# A Binder for a DUF1870 Domain, One Candidate at a Time

The target is a DUF1870 domain-containing protein from Stenotrophomonas.

Target sequence: MNSKELQAARKLLMLEASEAAEFIGNVSVRSWQYWETGQRTIPADVIDRIGDLLRMRRDMIGAIDSAAPSGQLQLRYFSSLGEFRSAHADGTVLGWRLHQSAVAHFVGGGRAELA

Starting binder sequence: MSYAEKLLEKILKKIKDERLKEAIEAAVRERSKGLEGYFSELAEAIASLAKILFKEEKGEEVKEAKKFLAKELIKILSQ

In silico complex, binder last:
């Protein structure tokens, strides 16, 4: 995974740079930005963690795509962490963003209506 | 019992092929570490079930297990 792929993956997961820095990298946002601009080598554990998130997203979407009922999906999209936690009390930033990212996929594909 | 464990039990009840059951259980044992709470349980369920179920294209039991997994994931995304 190179610097541009890291940035693309972060945006696909709908994470802000500060959120990825804190919850994936355990670093400052400046250090994360150095990785995305190619100014520093991306640590292997960071590559593994974002790879895990990408696999979880892909697997969730694929499971729904292959076996979902016909018609439009009725999904929820939470615009903030606070809104997400009102429905999922122990929700995490990464959980919220993965939820958003999966739902956005179906919205973008014309497969979802949001409540 | 966790959501992932409950989902696994329901899926295994639909599977009669013992080799497939063993493969699913092995995948669950290799579940991702380092994720917490809601996300961790969802990750375990998805990684374990999808890795096996989507490689096995045959059999009514696999088809039904895939439908069940899809319904549970839609429920998660609709709540």
């Amino acid at each position: 995974m190179n610097s541009k792929e890291l940035q693309a993956a972060r945006k696909l997961l709908m994470l802000e740079a500060s959120e990825a820095a804190e919850f994936i990298g355990n670093v400052s946002v400046r250090s994360w930005q150095y990785w995305e601009t190619g100014q520093r080598t991306i640590p292997a554990d960071v590559i593994d963690r974002i790879g895990d998130l990408l696999r979880m997203r892909r697997d969730m979407i694929g499971a729904i795509d292959s076996a979902a009922p016909s018609g439009q999906l009725q999904l929820r999209y939470f615009s903030s962490l606070g809104e997400f936690r009102s429905a999922h009390a122990d929700g995490t930033v990464l959980g919220w963003r993965l939820h958003q990212s999966a739902v956005a996929h179906f919205v973008g594909g014309g497969r979802a209506e949001l409540a | 019992m966790s959501y992932a464990e409950k989902l696994l039990e329901k899926i295994l009840k639909k599977i009669k092929d013992e080799r497939l059951k063993e493969a699913i259980e092995a995948a669950v044992r290799e579940r991702s570490k380092g994720l917490e709470g809601y996300f961790s349980e969802l990750a375990e369920a998805i990684a374990s079930l999808a890795k096996i179920l989507f490689k096995e294209e045959k059999g009514e039991e696999v088809k039904e297990a895939k439908k069940f997994l899809a319904k549970e994931l839609i429920k998660i995304l609709s709540q």

Every structure and every verdict on binding below was computed; nothing here was measured in the laboratory.

## S to E at position 32, Y to Q at position 38, A to S at position 70

This candidate combined three mutations in the binder, and together they underperformed the starting design in silico, which stayed the running best. Y38, on helix 3, had rested against the target's H88, and A70, on helix 4, against the target's A67; S32, in a loop, had no steady partner. With the mutations, the model no longer settled on a clear placement. Swapping an aromatic ring for polar glutamine may have weakened the contact at H88, but the three changes cannot be separated.

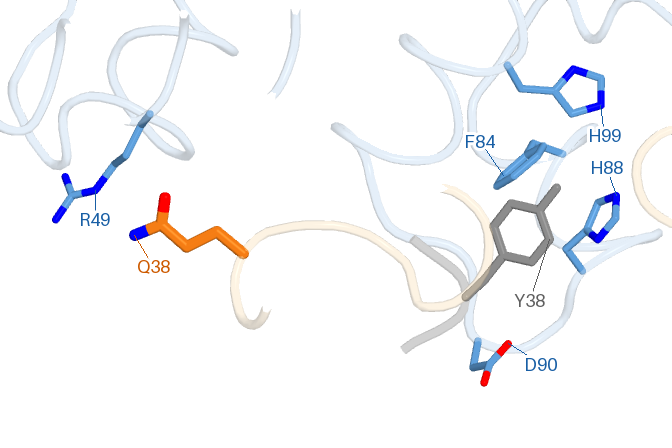
Y to Q at position 38, laid onto the earlier design's pose, with target residues R49, F84, H88, D90 and H99; the old side chain is gray, the new one orange and the target blue. Dashes in these pictures mark polar contacts in a single prediction; the description keeps to bonds found in a majority of the models.

## A to F at position 43, F to E at position 54, L to A at position 73

Set against the starting design, this trio was predicted to be advantageous, and all three mutations were carried forward. On helix 3, A43 had only grazed the target's M56, whereas F43 lay against M56, M60, L98 and A102. F54 gave up its contacts with the target's G62, A63 and S66, and E54 found no steady partner. On helix 4, A73 kept I64 but lost M60. The likeliest source of the gain is the large nonpolar ring at 43, though no candidate tested it alone.

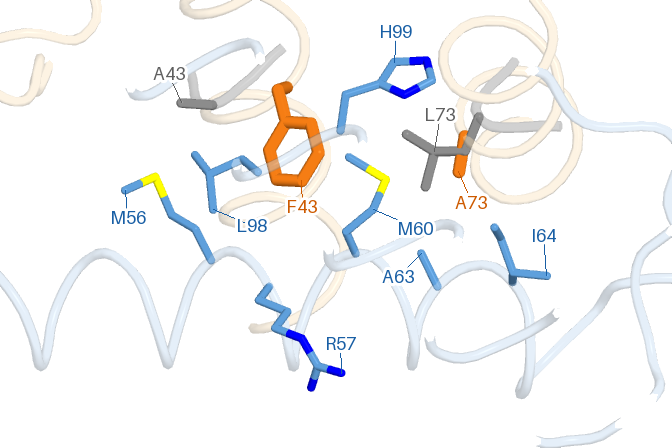
A to F at position 43 and L to A at position 73, with the old binder laid onto the new pose and target residues M56, R57, M60, A63, I64, L98 and H99.

## I to L at position 46, L to F at position 77

The pair was computed to be strongly unfavorable, so the running best did not change. In it, I46 on helix 3 touched the target's M60, and L77 on helix 4 packed against H99, A102 and V103 while its backbone hydrogen-bonded with the backbone of R76. The altered binder had no reliable predicted placement. Phenylalanine is larger than leucine and may not have fitted at 77, but the change at 46 could have contributed.

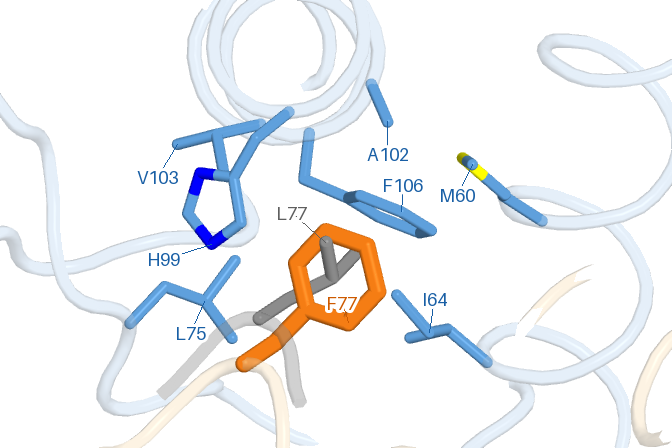
L to F at position 77, with target residues M60, I64, L75, H99, A102, V103 and F106.

## I to M at position 74, L to T at position 77, S to Y at position 78

A large predicted loss followed from these three helix 4 mutations, and none was kept. Before them, I74 sat against the target's I64 and L73, L77 filled its place by H99, A102 and V103, and S78 just brushed Q74, L75 and R76. Afterwards the docking was no longer convincing. Threonine is smaller and more polar than leucine, a plausible handicap among nonpolar neighbors, although the other two changes may share the blame.

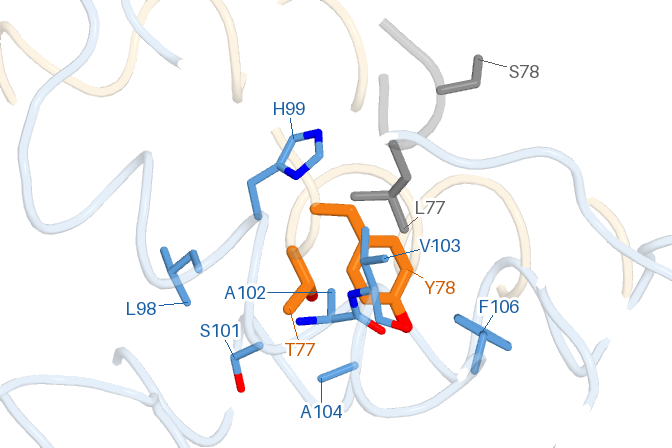
L to T at position 77 and S to Y at position 78, laid onto the earlier design's pose, with target residues L98, H99, S101, A102, V103, A104 and F106.

## A to V at position 70, S to E at position 78

Here the two mutations were predicted to be badly damaging, and the running best stood. A70 had been in contact with the target's A67, one small side chain against another, and S78 had made only light contact with Q74, L75 and R76. No trustworthy pose came back. Valine's extra bulk may have crowded A67, but the new negative charge at 78 arrived with it, so the cause remains open.

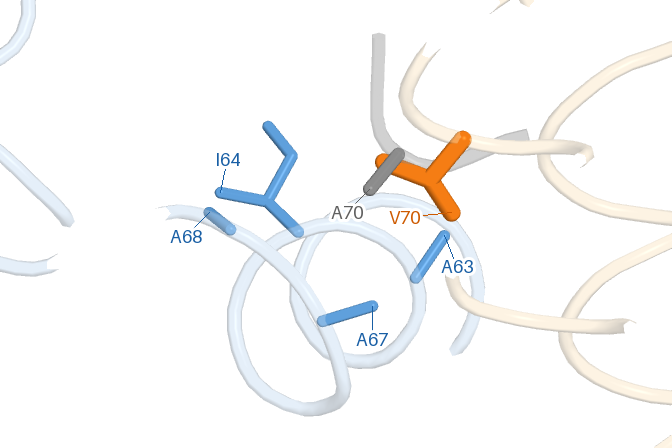
A to V at position 70, laid onto the earlier design's pose, with target residues A63, I64, A67 and A68.

## K to R at position 33, E to L at position 44

Compared with the running best, this candidate underperformed in silico and was set aside. K33, in a loop, had been near the target's R49, a like charge; R33 had no steady partner. On helix 3, L44 still met the target's M56, just as E44 had. The clearer change was at the binder's F39, which left F84, H88 and G95 for L53 and M56. That shift may have cost more than the new salt bridge from the binder's R31 to the target's D59 returned.

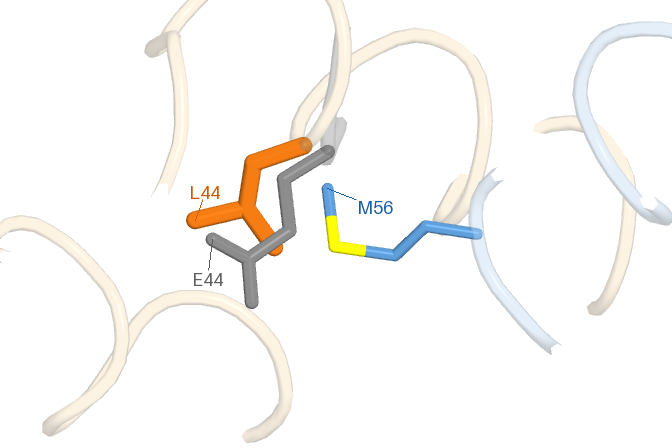
E to L at position 44, with target residue M56.

## L to V at position 77, S to D at position 78

Both mutations lay near the end of helix 4, and the result was a large predicted loss; the running best was retained. L77 had again been packed against the target's H99, A102 and V103, with S78 at the fringe near Q74, L75 and R76. The model could not place the new version with confidence. Valine is nonpolar like leucine but smaller, so it may have filled the site poorly, unless the charge at 78 did the harm.

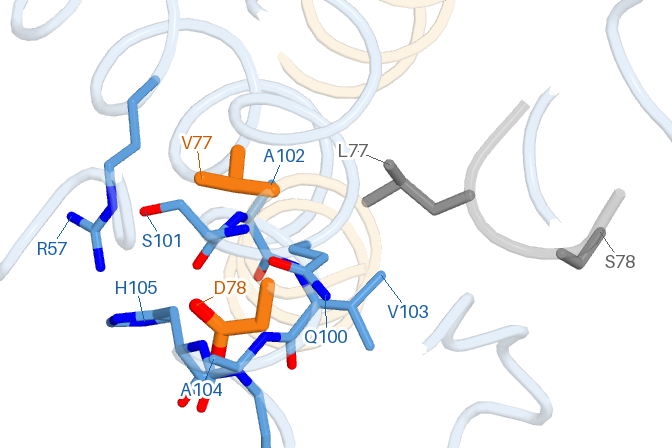
L to V at position 77 and S to D at position 78, laid onto the earlier design's pose, with target residues R57, Q100, S101, A102, V103, A104, H105 and F106.

## S to T at position 40, L to A at position 77

Once more the candidate fell far short of the running best in silico, and neither mutation was adopted. S40, on helix 3, had made slight contact with the target's T92 and G95, while L77 had held its place by H99, A102 and V103. The predicted placement became unclear. Alanine removes most of leucine's nonpolar side chain, which is a reasonable explanation, though threonine at 40 changed too.

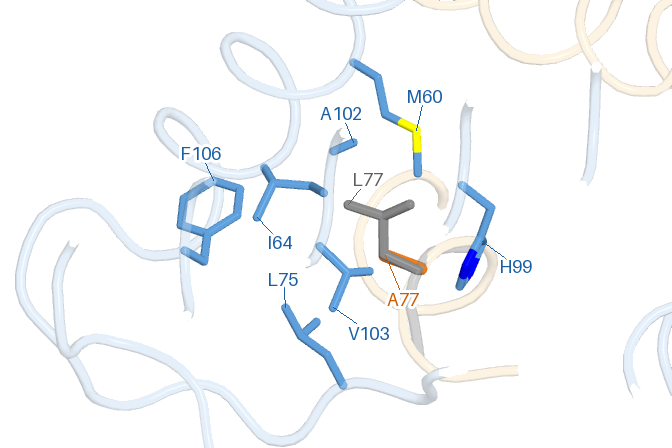
L to A at position 77, with target residues M60, I64, L75, H99, A102, V103 and F106.

## G to I at position 34, F to Y at position 39

Together these mutations were computed to be favorable, and both joined the running best. G34, in a loop, had offered a backbone hydrogen bond to the target's T92; I34 instead packed against R49, L53 and L94. On helix 3, Y39 kept the contacts of F39 with F84, H88, G95 and H99 and added a hydrogen bond to H99. The binder's S32 also gained a hydrogen bond to D52, while I76 lost its backbone bond to H99. Added nonpolar surface at 34 and a polar group at 39 may each have helped.

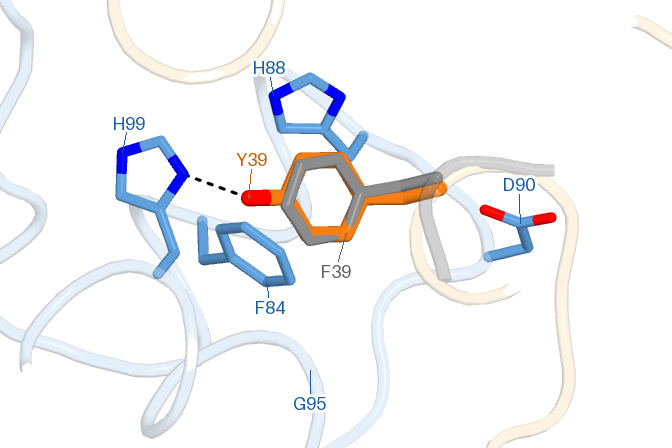
F to Y at position 39, with target residues F84, H88, D90, G95 and H99.

## Y to R at position 38, A to L at position 70, L to F at position 77

This triple change was predicted to be severely damaging, leaving the running best in place. Y38 had been making a backbone hydrogen bond to the target's D90, A70 had touched A67, and L77 had packed by H99, A102 and V103. None of this survived in a dependable pose. Larger side chains at both 70 and 77 may have been hard to accommodate, but the trial cannot say which mutation mattered most.

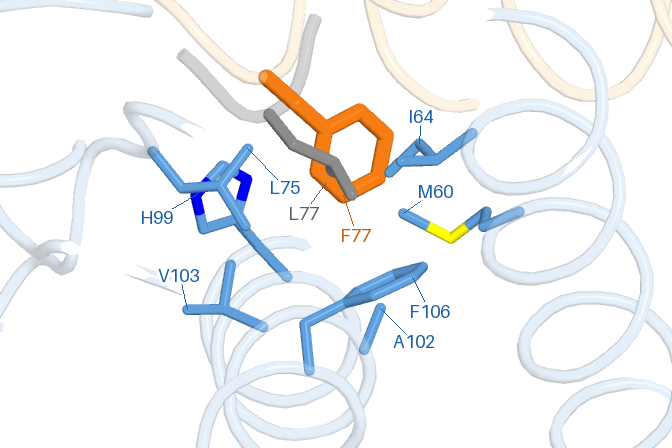
L to F at position 77, with target residues M60, I64, L75, H99, A102, V103 and F106.

## F to N at position 43, S to N at position 78

Asparagine at both positions brought a large predicted loss, and the running best carried on unchanged. F43 had been lying against the target's M56, M60, L98 and A102, and S78 had skimmed Q74, L75 and R76. The binder's position became uncertain. A small polar side chain is a poor match for the mostly nonpolar surroundings of 43, which may explain much of the result.

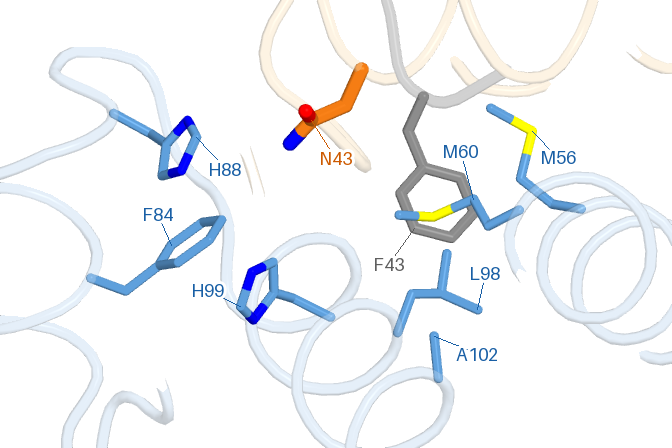
F to N at position 43, with target residues M56, M60, F84, H88, L98, H99 and A102.

## Y to K at position 38, F to H at position 43

The two helix 3 mutations were computed to be unfavorable, and the running best was kept. K38 lost the backbone hydrogen bond to the target's D90 and found no steady partner. H43 still met M60 and L98, but traded M56 and A102 for F84 and H99. Elsewhere, I34 let go of R49 and L53, and S32 lost its bond to D52. Histidine is aromatic but more polar than phenylalanine, so it may suit this nonpolar patch less well.

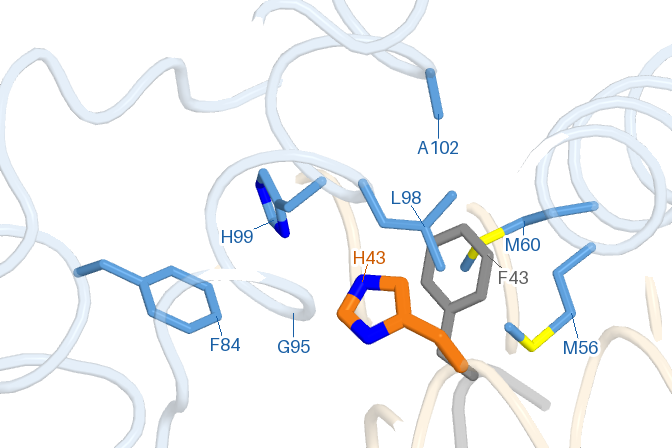
F to H at position 43, with target residues M56, M60, F84, G95, L98, H99 and A102.

## F to I at position 43, L to Y at position 69

In silico, this candidate underperformed the running best by a wide margin, and its mutations were dropped. F43 had held the same nonpolar patch of M56, M60, L98 and A102, whereas L69, on helix 4, had no steady target contact. The new binder had no settled pose. Isoleucine is nonpolar but smaller than phenylalanine and lacks its ring, which may matter here; tyrosine at 69 remains a possible culprit.

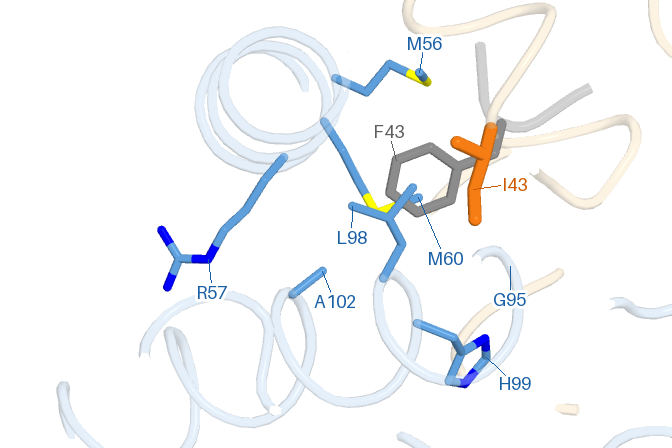
F to I at position 43, with target residues M56, R57, M60, G95, L98, H99 and A102.

## E to G at position 36, K to R at position 51

This pair outperformed the running best by a large margin in silico, and both mutations were carried forward. E36, in a loop, had skirted the target's D90 and T92; G36 touched only T92. On helix 3, R51 kept K51's contact with D59 and added one with R55, despite the like charge. The binder's L35 gained a backbone hydrogen bond to T92 and packed on L98, losing L53. Removing a negative charge near D90 may have helped, but these modest changes don't fully explain so large a gain.

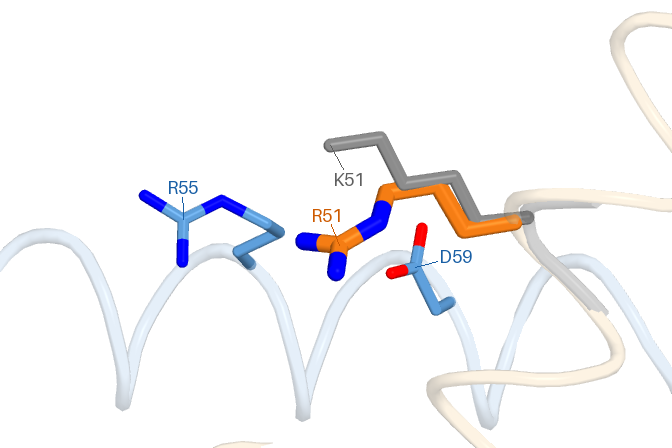
K to R at position 51, with target residues R55 and D59.

## L to F at position 77, S to A at position 78

A large predicted loss met this helix 4 pair, and the running best remained as it was. L77 had packed on the target's H99, A102 and V103 and shared a backbone hydrogen bond with R76, while S78 had only edged against Q74, L75 and R76. The model lost its confident placement. Phenylalanine's greater size is again a plausible problem at 77, though alanine at 78 came with it.

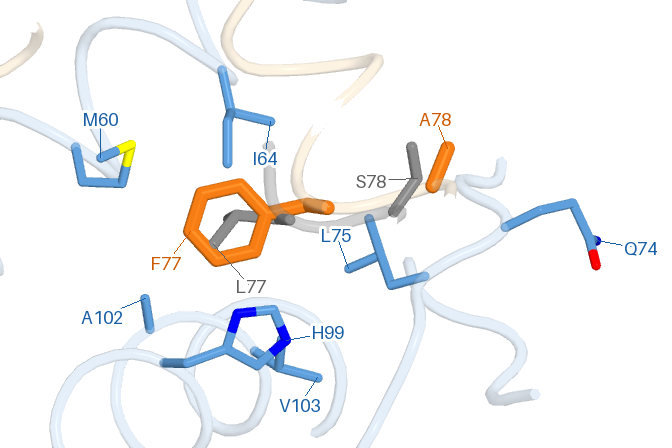
L to F at position 77 and S to A at position 78, with target residues M60, I64, Q74, L75, H99, A102 and V103.

## S to P at position 32, Y to H at position 38

Measured against the running best, the two mutations were predicted to be advantageous, and both were adopted. P32, in a loop, still packed on the target's D52 but lost serine's hydrogen bond to it. On helix 3, H38 kept the backbone hydrogen bond to D90 and added another hydrogen bond and packing there. I34 gained M56 and lost R49. Histidine's polar ring may be well suited to D90, though proline's share is unknown.

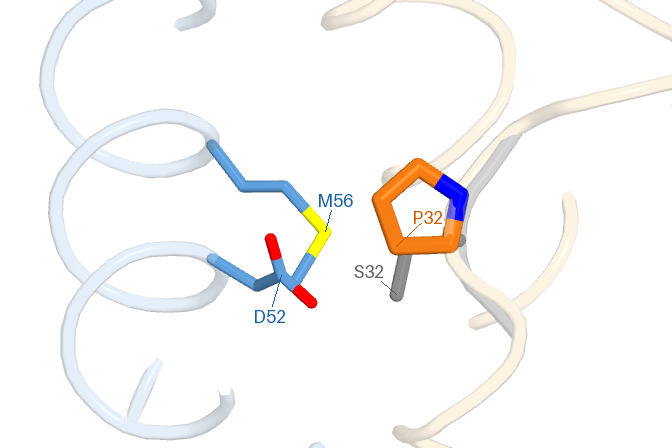
S to P at position 32, with target residues D52 and M56.

## The best design

The candidate with P32 and H38 was the overall best, with a large predicted gain over the start. It also carries I34, G36, Y39, F43, R51, E54 and A73.

Best binder sequence: MSYAEKLLEKILKKIKDERLKEAIEAAVRERPKILGGHYSELFEAIASLARILEKEEKGEEVKEAKKFLAKEAIKILSQ

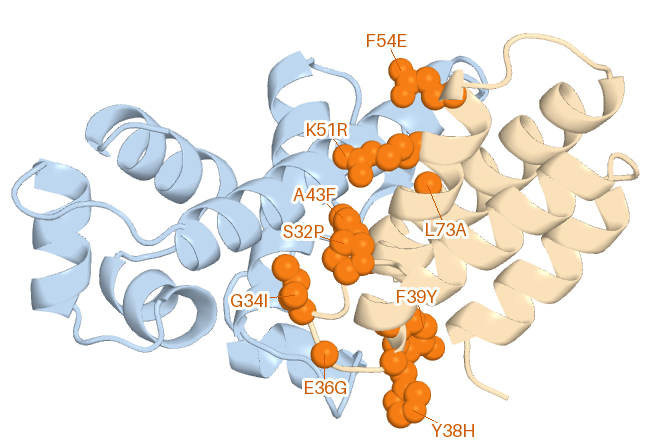
The whole complex of the best design, target pale blue and binder pale orange, with the side chains that differ from the start shown as orange spheres.

## What this target wants from a binder

The predictions favor a nonpolar core on two binder helices. At 43, phenylalanine is preferred beside the target's M56, M60, L98 and A102; asparagine, histidine and isoleucine all came with losses. At 77, leucine is preferred by H99, A102 and V103; phenylalanine, threonine, valine and alanine all appeared in failing candidates. Since each had a companion mutation, the pattern is persuasive but not proof.

At 70, beside the target's A67, the predictions favor keeping small, nonpolar alanine over serine, valine or leucine, again with companions involved. At 38, near D90, they favor histidine; glutamine, arginine and lysine accompanied losses, so positive charge alone does not seem to be enough. An aromatic residue at 39 and isoleucine at 34 look useful, as do glycine at 36 and arginine at 51, but those gains came in pairs. Position 78 is best left as serine for now: every replacement sat in a failing candidate, yet always next to another suspect change.